Tuning a nanobody against a DUF559 domain-containing protein

The starting design was a 115-residue nanobody that used all three CDRs and a little framework to sit against helices and adjoining loops of a DUF559 domain-containing protein from a Hyphomonadaceae bacterium.

Target sequence: MRNAKTQKFARSLRNSPTKAETILWKILRNLNIEKVKFRRQHPIPPYITDFAALEIKLIIEVDGATHSTEAELMYDQARTNFLVEKGFEIIRVWNDDIYKNLSGVLEYLASRISELKQTNKQTH

Starting nanobody: QVQLQESGGGLVQAGGSLRLSCAASGSISSNGIMTWYRQAPGKQREWVATMITERYKTYASSVEGRFTLSRDNAKNTVYLQMNSLKPEDTAVYYCNLVWDGDDYWGQGTQVTVSS

Co-folded model of the target and the binder:
Amino acid sequence: MRNAKTQKFARSLRNSPTKAETILWKILRNLNIEKVKFRRQHPIPPYITDFAALEIKLIIEVDGATHSTEAELMYDQARTNFLVEKGFEIIRVWNDDIYKNLSGVLEYLASRISELKQTNKQTH
Amino acid sequence: QVQLQESGGGLVQAGGSLRLSCAASGSISSNGIMTWYRQAPGKQREWVATMITERYKTYASSVEGRFTLSRDNAKNTVYLQMNSLKPEDTAVYYCNLVWDGDDYWGQGTQVTVSS
């Protein structure tokens, strides 16, 4: 209950996508590498992820440059630990990289998607 | 400010080919993301193809194998080579550039494929 209220409050503060999130989604929704599909604002309770490709257990998080309080750092670490324990890989992408090097961001994501897809294929 | 100019549209018989061009004005590095969309009458705009980099190009399943992206960096131009055209490819084709935190649209070029 308390975690759900906290997450709902944080989501309420971010009720509009950032410019960077909007730009990245425009491309990810049509990124057709290995037929992997992304979902926006996908819940993995108690958390909400920015973008998730559930088939390959990949989460993409878009971060601003501001990162200020100890409470925020502890929340981010707990969130990361939880998602990793669920089997997800998390890639964090900075706003500035989306603005100034989007092709590099997308090339990295495409390469990682292909690697994750190939690993699943080999291990069953 | 960046401006996009599409060209190469026209009327072609089914099975024919056209090459669309999208030329960008201004100083643009090769790390801009160029995307083609199309819109047939009475339909929603549909994604066609994206050039992420020269090595990473993605295509809608409806055009994969028939359409090919290429780029001429000296001219700041991306091309869409459209082969084996079908009447279903009839649409206004738009190019889009995402660069330096903004996106830009061309005015569109008409492609008409007759039976």

Residues are numbered sequentially along each chain, without antibody conventions. In CDR1, I33 lay against the target's L102, S103 and L106. CDR2 covered target L106, E107, A110 and I33, while framework W47 touched target N30 and N32. CDR3 made backbone hydrogen bonds to target Y99 and salt bridges to K19 and K26.

All structures and outcomes here come from a structural model and are plausible predictions that no experiment has checked. Each variant was made by swapping nanobody residues in the best design so far, called the parent.

1. Swapping T to S at position 35 and T to L at position 53 greatly reduced predicted binding. T35 had made no steady contact, T53 had rested on target E107, and the variant could not be docked reliably. Leucine may be a poor neighbour for that carboxylate, but the two swaps were not separated.

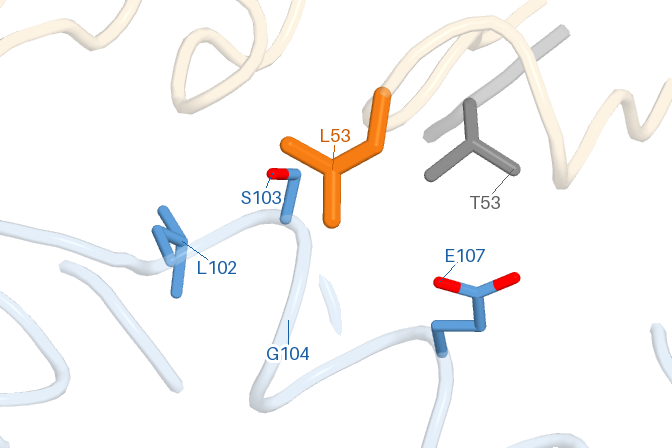
T to L at position 53, overlaid on the parent's pose near target S103 and E107, with the old side chain gray, the new one orange and target residues blue. Each close-up shows one of several predicted models, with close polar atoms joined by dashes; only those that persist from model to model count as bonds in the text.

2. With I to W at position 33, the design ranked far worse. Isoleucine had fitted against target L102, S103 and L106, whereas tryptophan left the binding mode uncertain. The indole was probably too large for this spot.

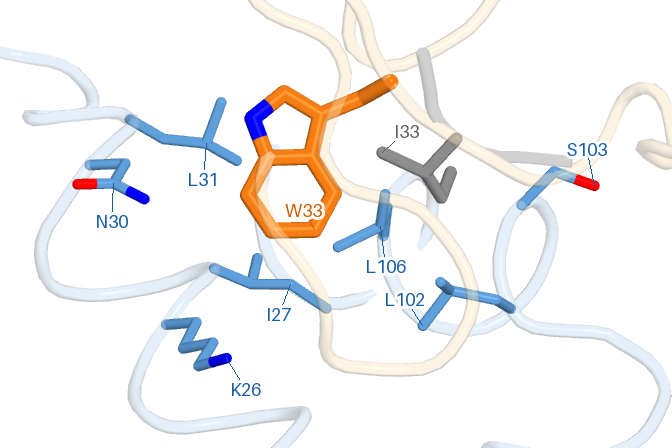
I to W at position 33, with target I27, L102, S103 and L106.

3. I to L at position 33 was expected to give a weaker binder. Leucine kept target L102 and L106 but traded S103 for I27. Although nanobody N31 and T50 gained contacts, W47 left target N30 and Y59 lost its backbone hydrogen bond to target N32. The isomers are equal in size, so moving the branch point seems to have shifted the nanobody's seating.

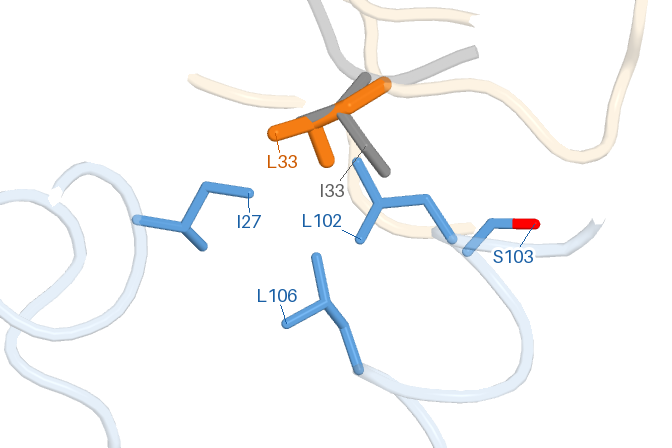
I to L at position 33, among target I27, L102, S103 and L106.

4. G to V at position 101, with D to E at position 102, was predicted to destabilize the complex severely. The glycine backbone had hydrogen-bonded to target K19 and Y99, and the aspartate had paired with K19. No dependable pose remained. Since glutamate keeps the charge, valine was the likelier culprit, though this pair could not establish that.

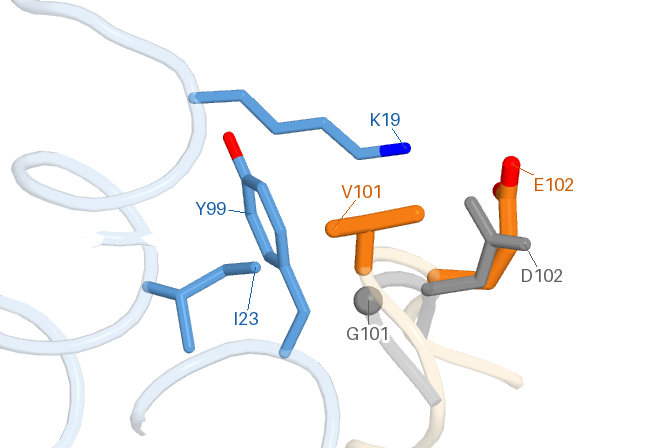
G to V at position 101 and D to E at position 102, overlaid on the parent's pose beside target K19, I23 and Y99.

5. On its own, G to L at position 101 ranked far worse. The model could no longer place the nanobody with confidence. Leucine can make the same backbone bonds as glycine in principle, so crowding or a backbone conformation peculiar to glycine was the probable obstacle.

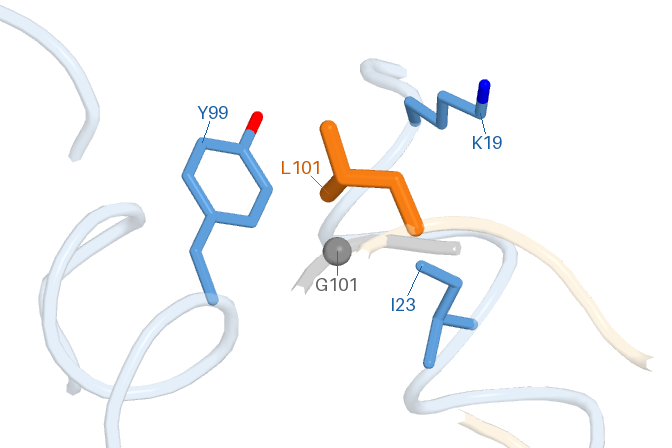
G to L at position 101, near target K19, I23 and Y99.

6. Predicted binding fell sharply with G to P at position 101. Glycine's bonds to target K19 and Y99 again gave way to an unresolved pose. Proline restricts the backbone and lacks an amide hydrogen, both likely liabilities in a loop that binds through its main chain.

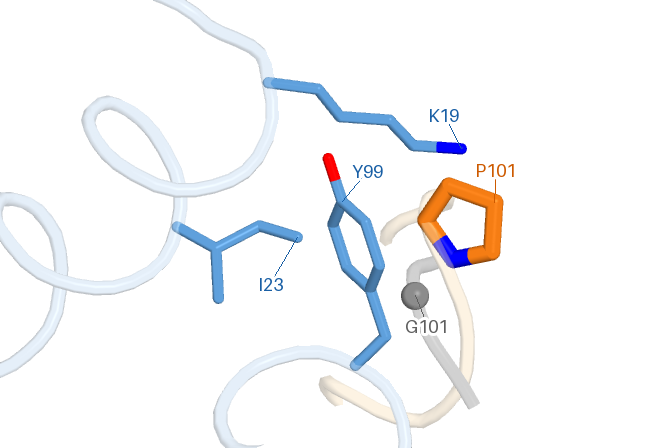
G to P at position 101, superposed on the parent's pose by target K19, I23 and Y99.

7. The variant with Y to A at position 59 and D to P at position 102 was expected to be a much weaker binder. It had no trustworthy pose. Y59 had bonded to target N32 through its backbone, which alanine could also do, whereas proline could not replace the salt bridge to target K19. Either swap might still have contributed.

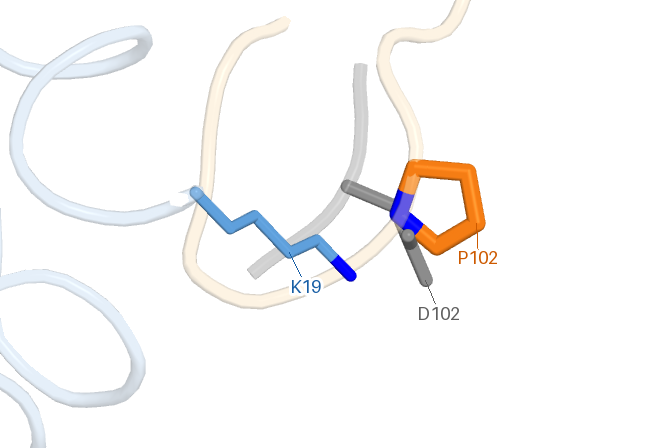
D to P at position 102, placed on the parent's pose next to target K19.

8. N to S at position 31 and I to V at position 33 together improved predicted binding. N31 had only grazed the target, but serine hydrogen-bonded to the backbone of target K100, and its own backbone bonded to target L102 and S103. Valine retained isoleucine's contacts, and nanobody T53 reached target S103. The two smaller residues may have let CDR1 settle closer, though the credit cannot be divided. This variant became the parent.

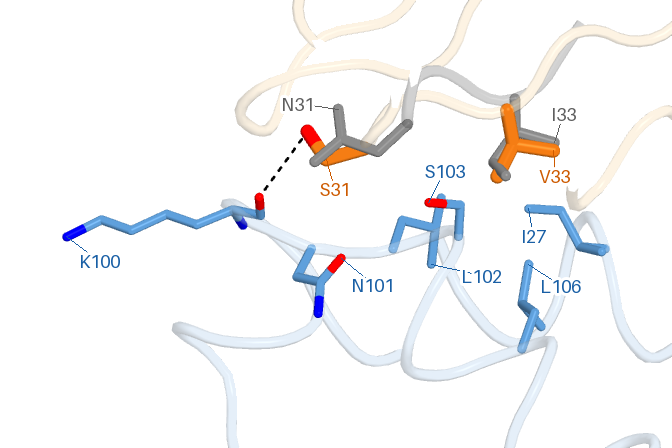
N to S at position 31 and I to V at position 33, against target K100, N101, L102, S103 and L106.

9. V to I at position 98 was predicted to stabilize the complex. Valine had touched only target L102, while isoleucine also reached K26 and I27. The extra carbon apparently filled hydrophobic space between the helices, outweighing a lost hydrogen bond from nanobody N96 to target K26. The swap was carried forward.

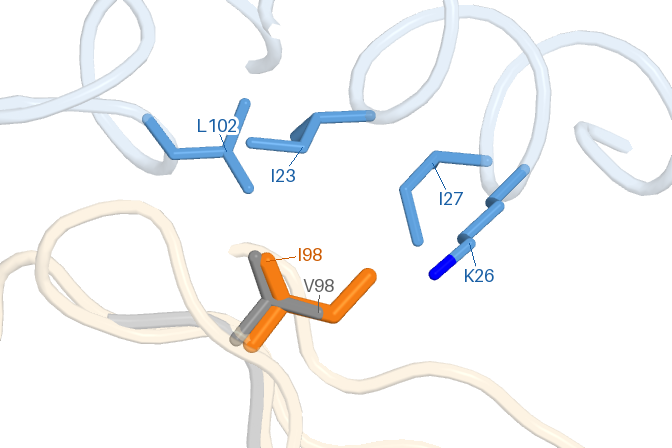
I in place of V at position 98, with target I23, K26, I27 and L102.

10. After I to R at position 52, the design ranked far worse. Isoleucine had lain on target S103 and L106, and arginine yielded no convincing pose. A long, charged side chain probably suited this largely nonpolar patch poorly, even with target E107 nearby.

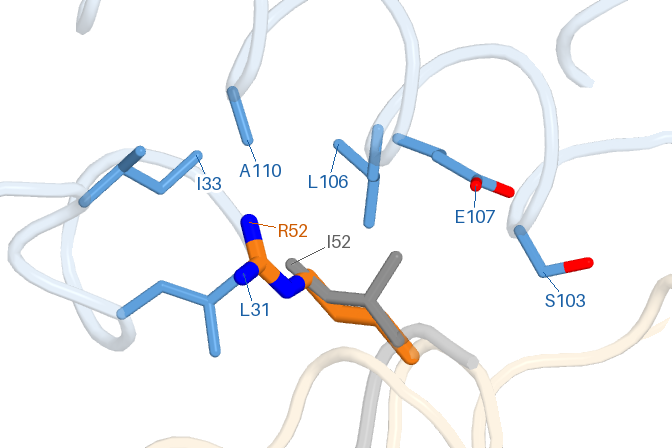
I to R at position 52, near target S103, L106 and E107.

11. Combining I to V at position 52 with D to R at position 100 reduced predicted binding. Valine kept isoleucine's partners. D100, however, had made a backbone bond to target Y99 and, in this parent, a salt bridge to target K100, whereas arginine merely brushed Y99. Nanobody S30 and Y56 also lost contacts. Charge reversal beside a lysine is a plausible cause, although valine may have shared the blame.

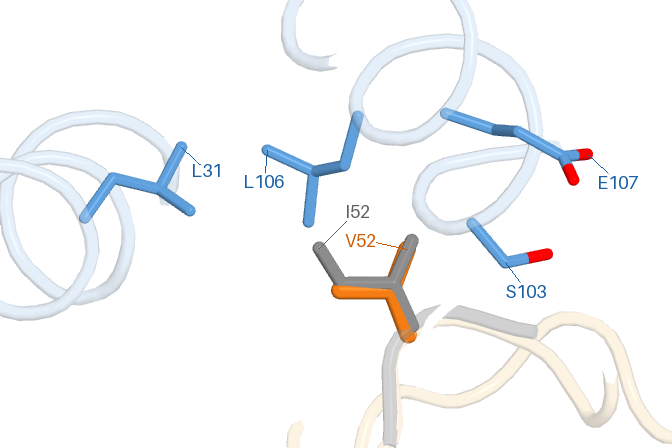
I to V at position 52, with target L31, S103, L106 and E107.

12. A variant carrying I to V at position 52 and T to I at position 58 was predicted to bind more weakly. Valine again held target S103 and L106, but residue 58 moved from target I33 to L31, which nanobody W47 and T50 now also touched. Y56 left target E107, and Y59 lost its bond to target N32. The added hydrophobic contact evidently did not compensate, but neither swap was tested alone.

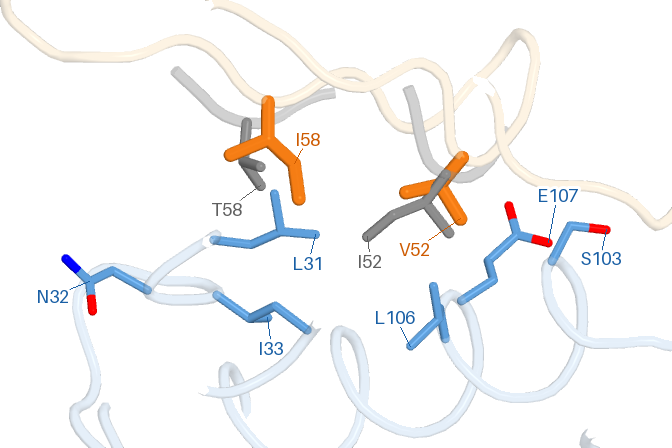
I to V at position 52 and T to I at position 58, beside target L31, N32, I33 and L106.

13. Predicted binding was essentially unchanged by D to E at position 103. Glutamate preserved the salt bridge to target K26 and added packing against it, while nanobody I98 lost that lysine and I52 gained target L31. Either acid seemed adequate, and the parent stayed.

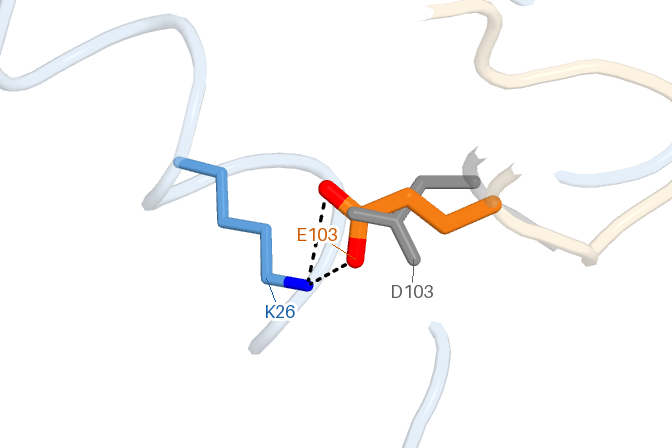
D to E at position 103, opposite target K26.

14. Y to L at position 56, together with D to E at position 103, was expected to give a stronger binder. Leucine kept tyrosine's contacts with target E107 and A110 and added target I33, although nanobody T53 left target S103. Glutamate again paired with target K26. As that swap had been neutral alone, the gain probably came from leucine fitting this hydrophobic edge better. Both swaps entered the parent.

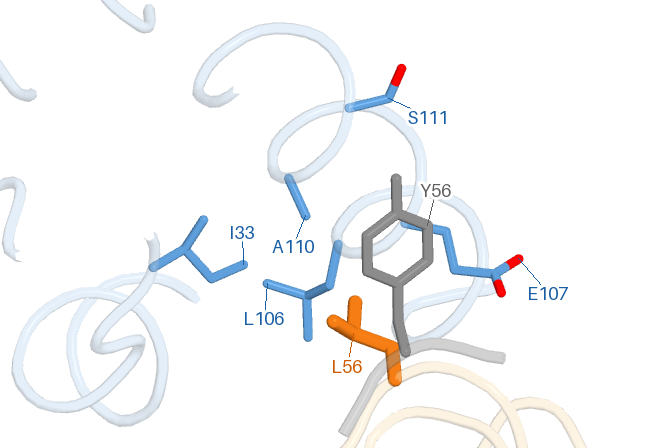
Y to L at position 56, with target I33, L106, E107 and A110.

15. V to F at position 33, paired with D to N at position 100, markedly reduced predicted binding. Phenylalanine kept target L102 and reached I27 and L106, but it and nanobody S31 and I52 all lost contacts with target S103. Nanobody L56 left target A110. Asparagine gave up both the bond to target Y99 and the salt bridge to K100. Added bulk and lost charge could each have been responsible.

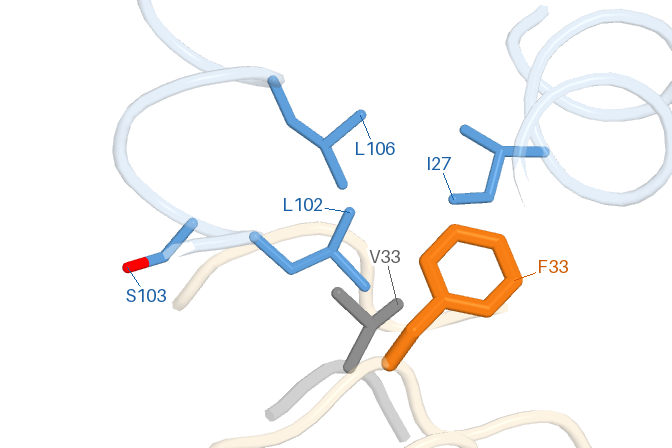
V to F at position 33, among target I27, L102, S103 and L106.

16. With R to Y at position 55, the design ranked about the same. Arginine had formed a salt bridge with target E107, while tyrosine made no lasting contact. The contacts do not explain why this cost so little. The parent was retained.

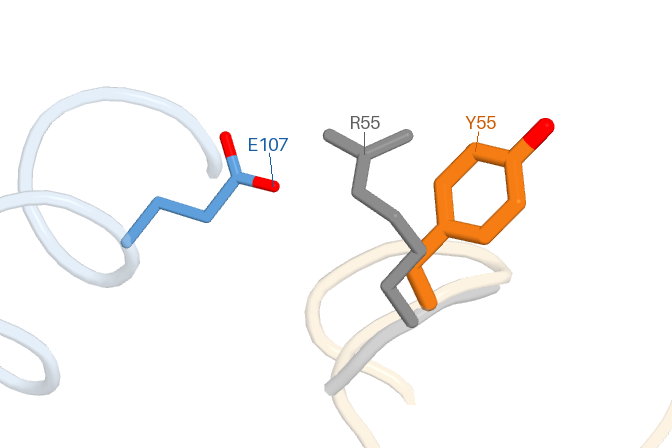
R to Y at position 55, near target E107.

The best design overall was variant 14, which carried S31, V33, L56, I98 and E103. It ranked far better than the start and had a confidently predicted interface.

Final nanobody: QVQLQESGGGLVQAGGSLRLSCAASGSISSSGVMTWYRQAPGKQREWVATMITERLKTYASSVEGRFTLSRDNAKNTVYLQMNSLKPEDTAVYYCNLIWDGDEYWGQGTQVTVSS

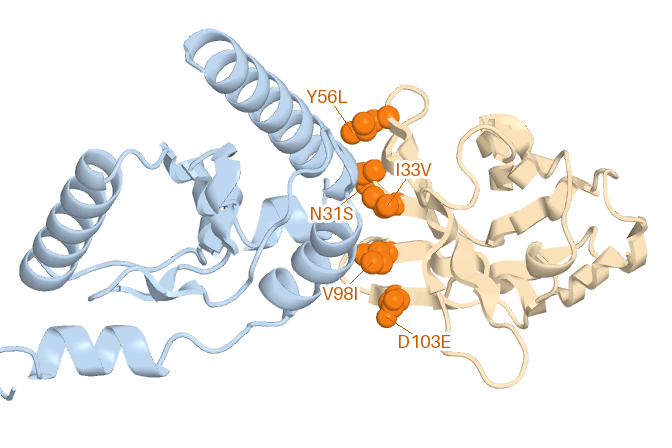
The final complex, with the target pale blue, the nanobody pale orange and side chains that differ from the start as orange spheres.

The predictions favor compact aliphatic side chains over the target's hydrophobic surface: a small, beta-branched residue at nanobody position 33 against target L102 and S103, isoleucine at 52 against L106, isoleucine at 98 against L102, and leucine at 56 against I33 and A110. Serine at 31, introduced alongside valine at 33, tied CDR1 to the target's backbone.

In CDR3, the predictions favor glycine at 101 for backbone bonding to target K19 and Y99, with acids at 100, 102 and 103 facing target K100, K19 and K26. Either acid served at 103, while the evidence at 100 and 102 came only from paired swaps. The salt bridge from position 55 appeared dispensable. The changes to avoid are aromatics or leucine at 33, arginine at 52, any replacement of G101, and new packing bought at the cost of existing backbone hydrogen bonds.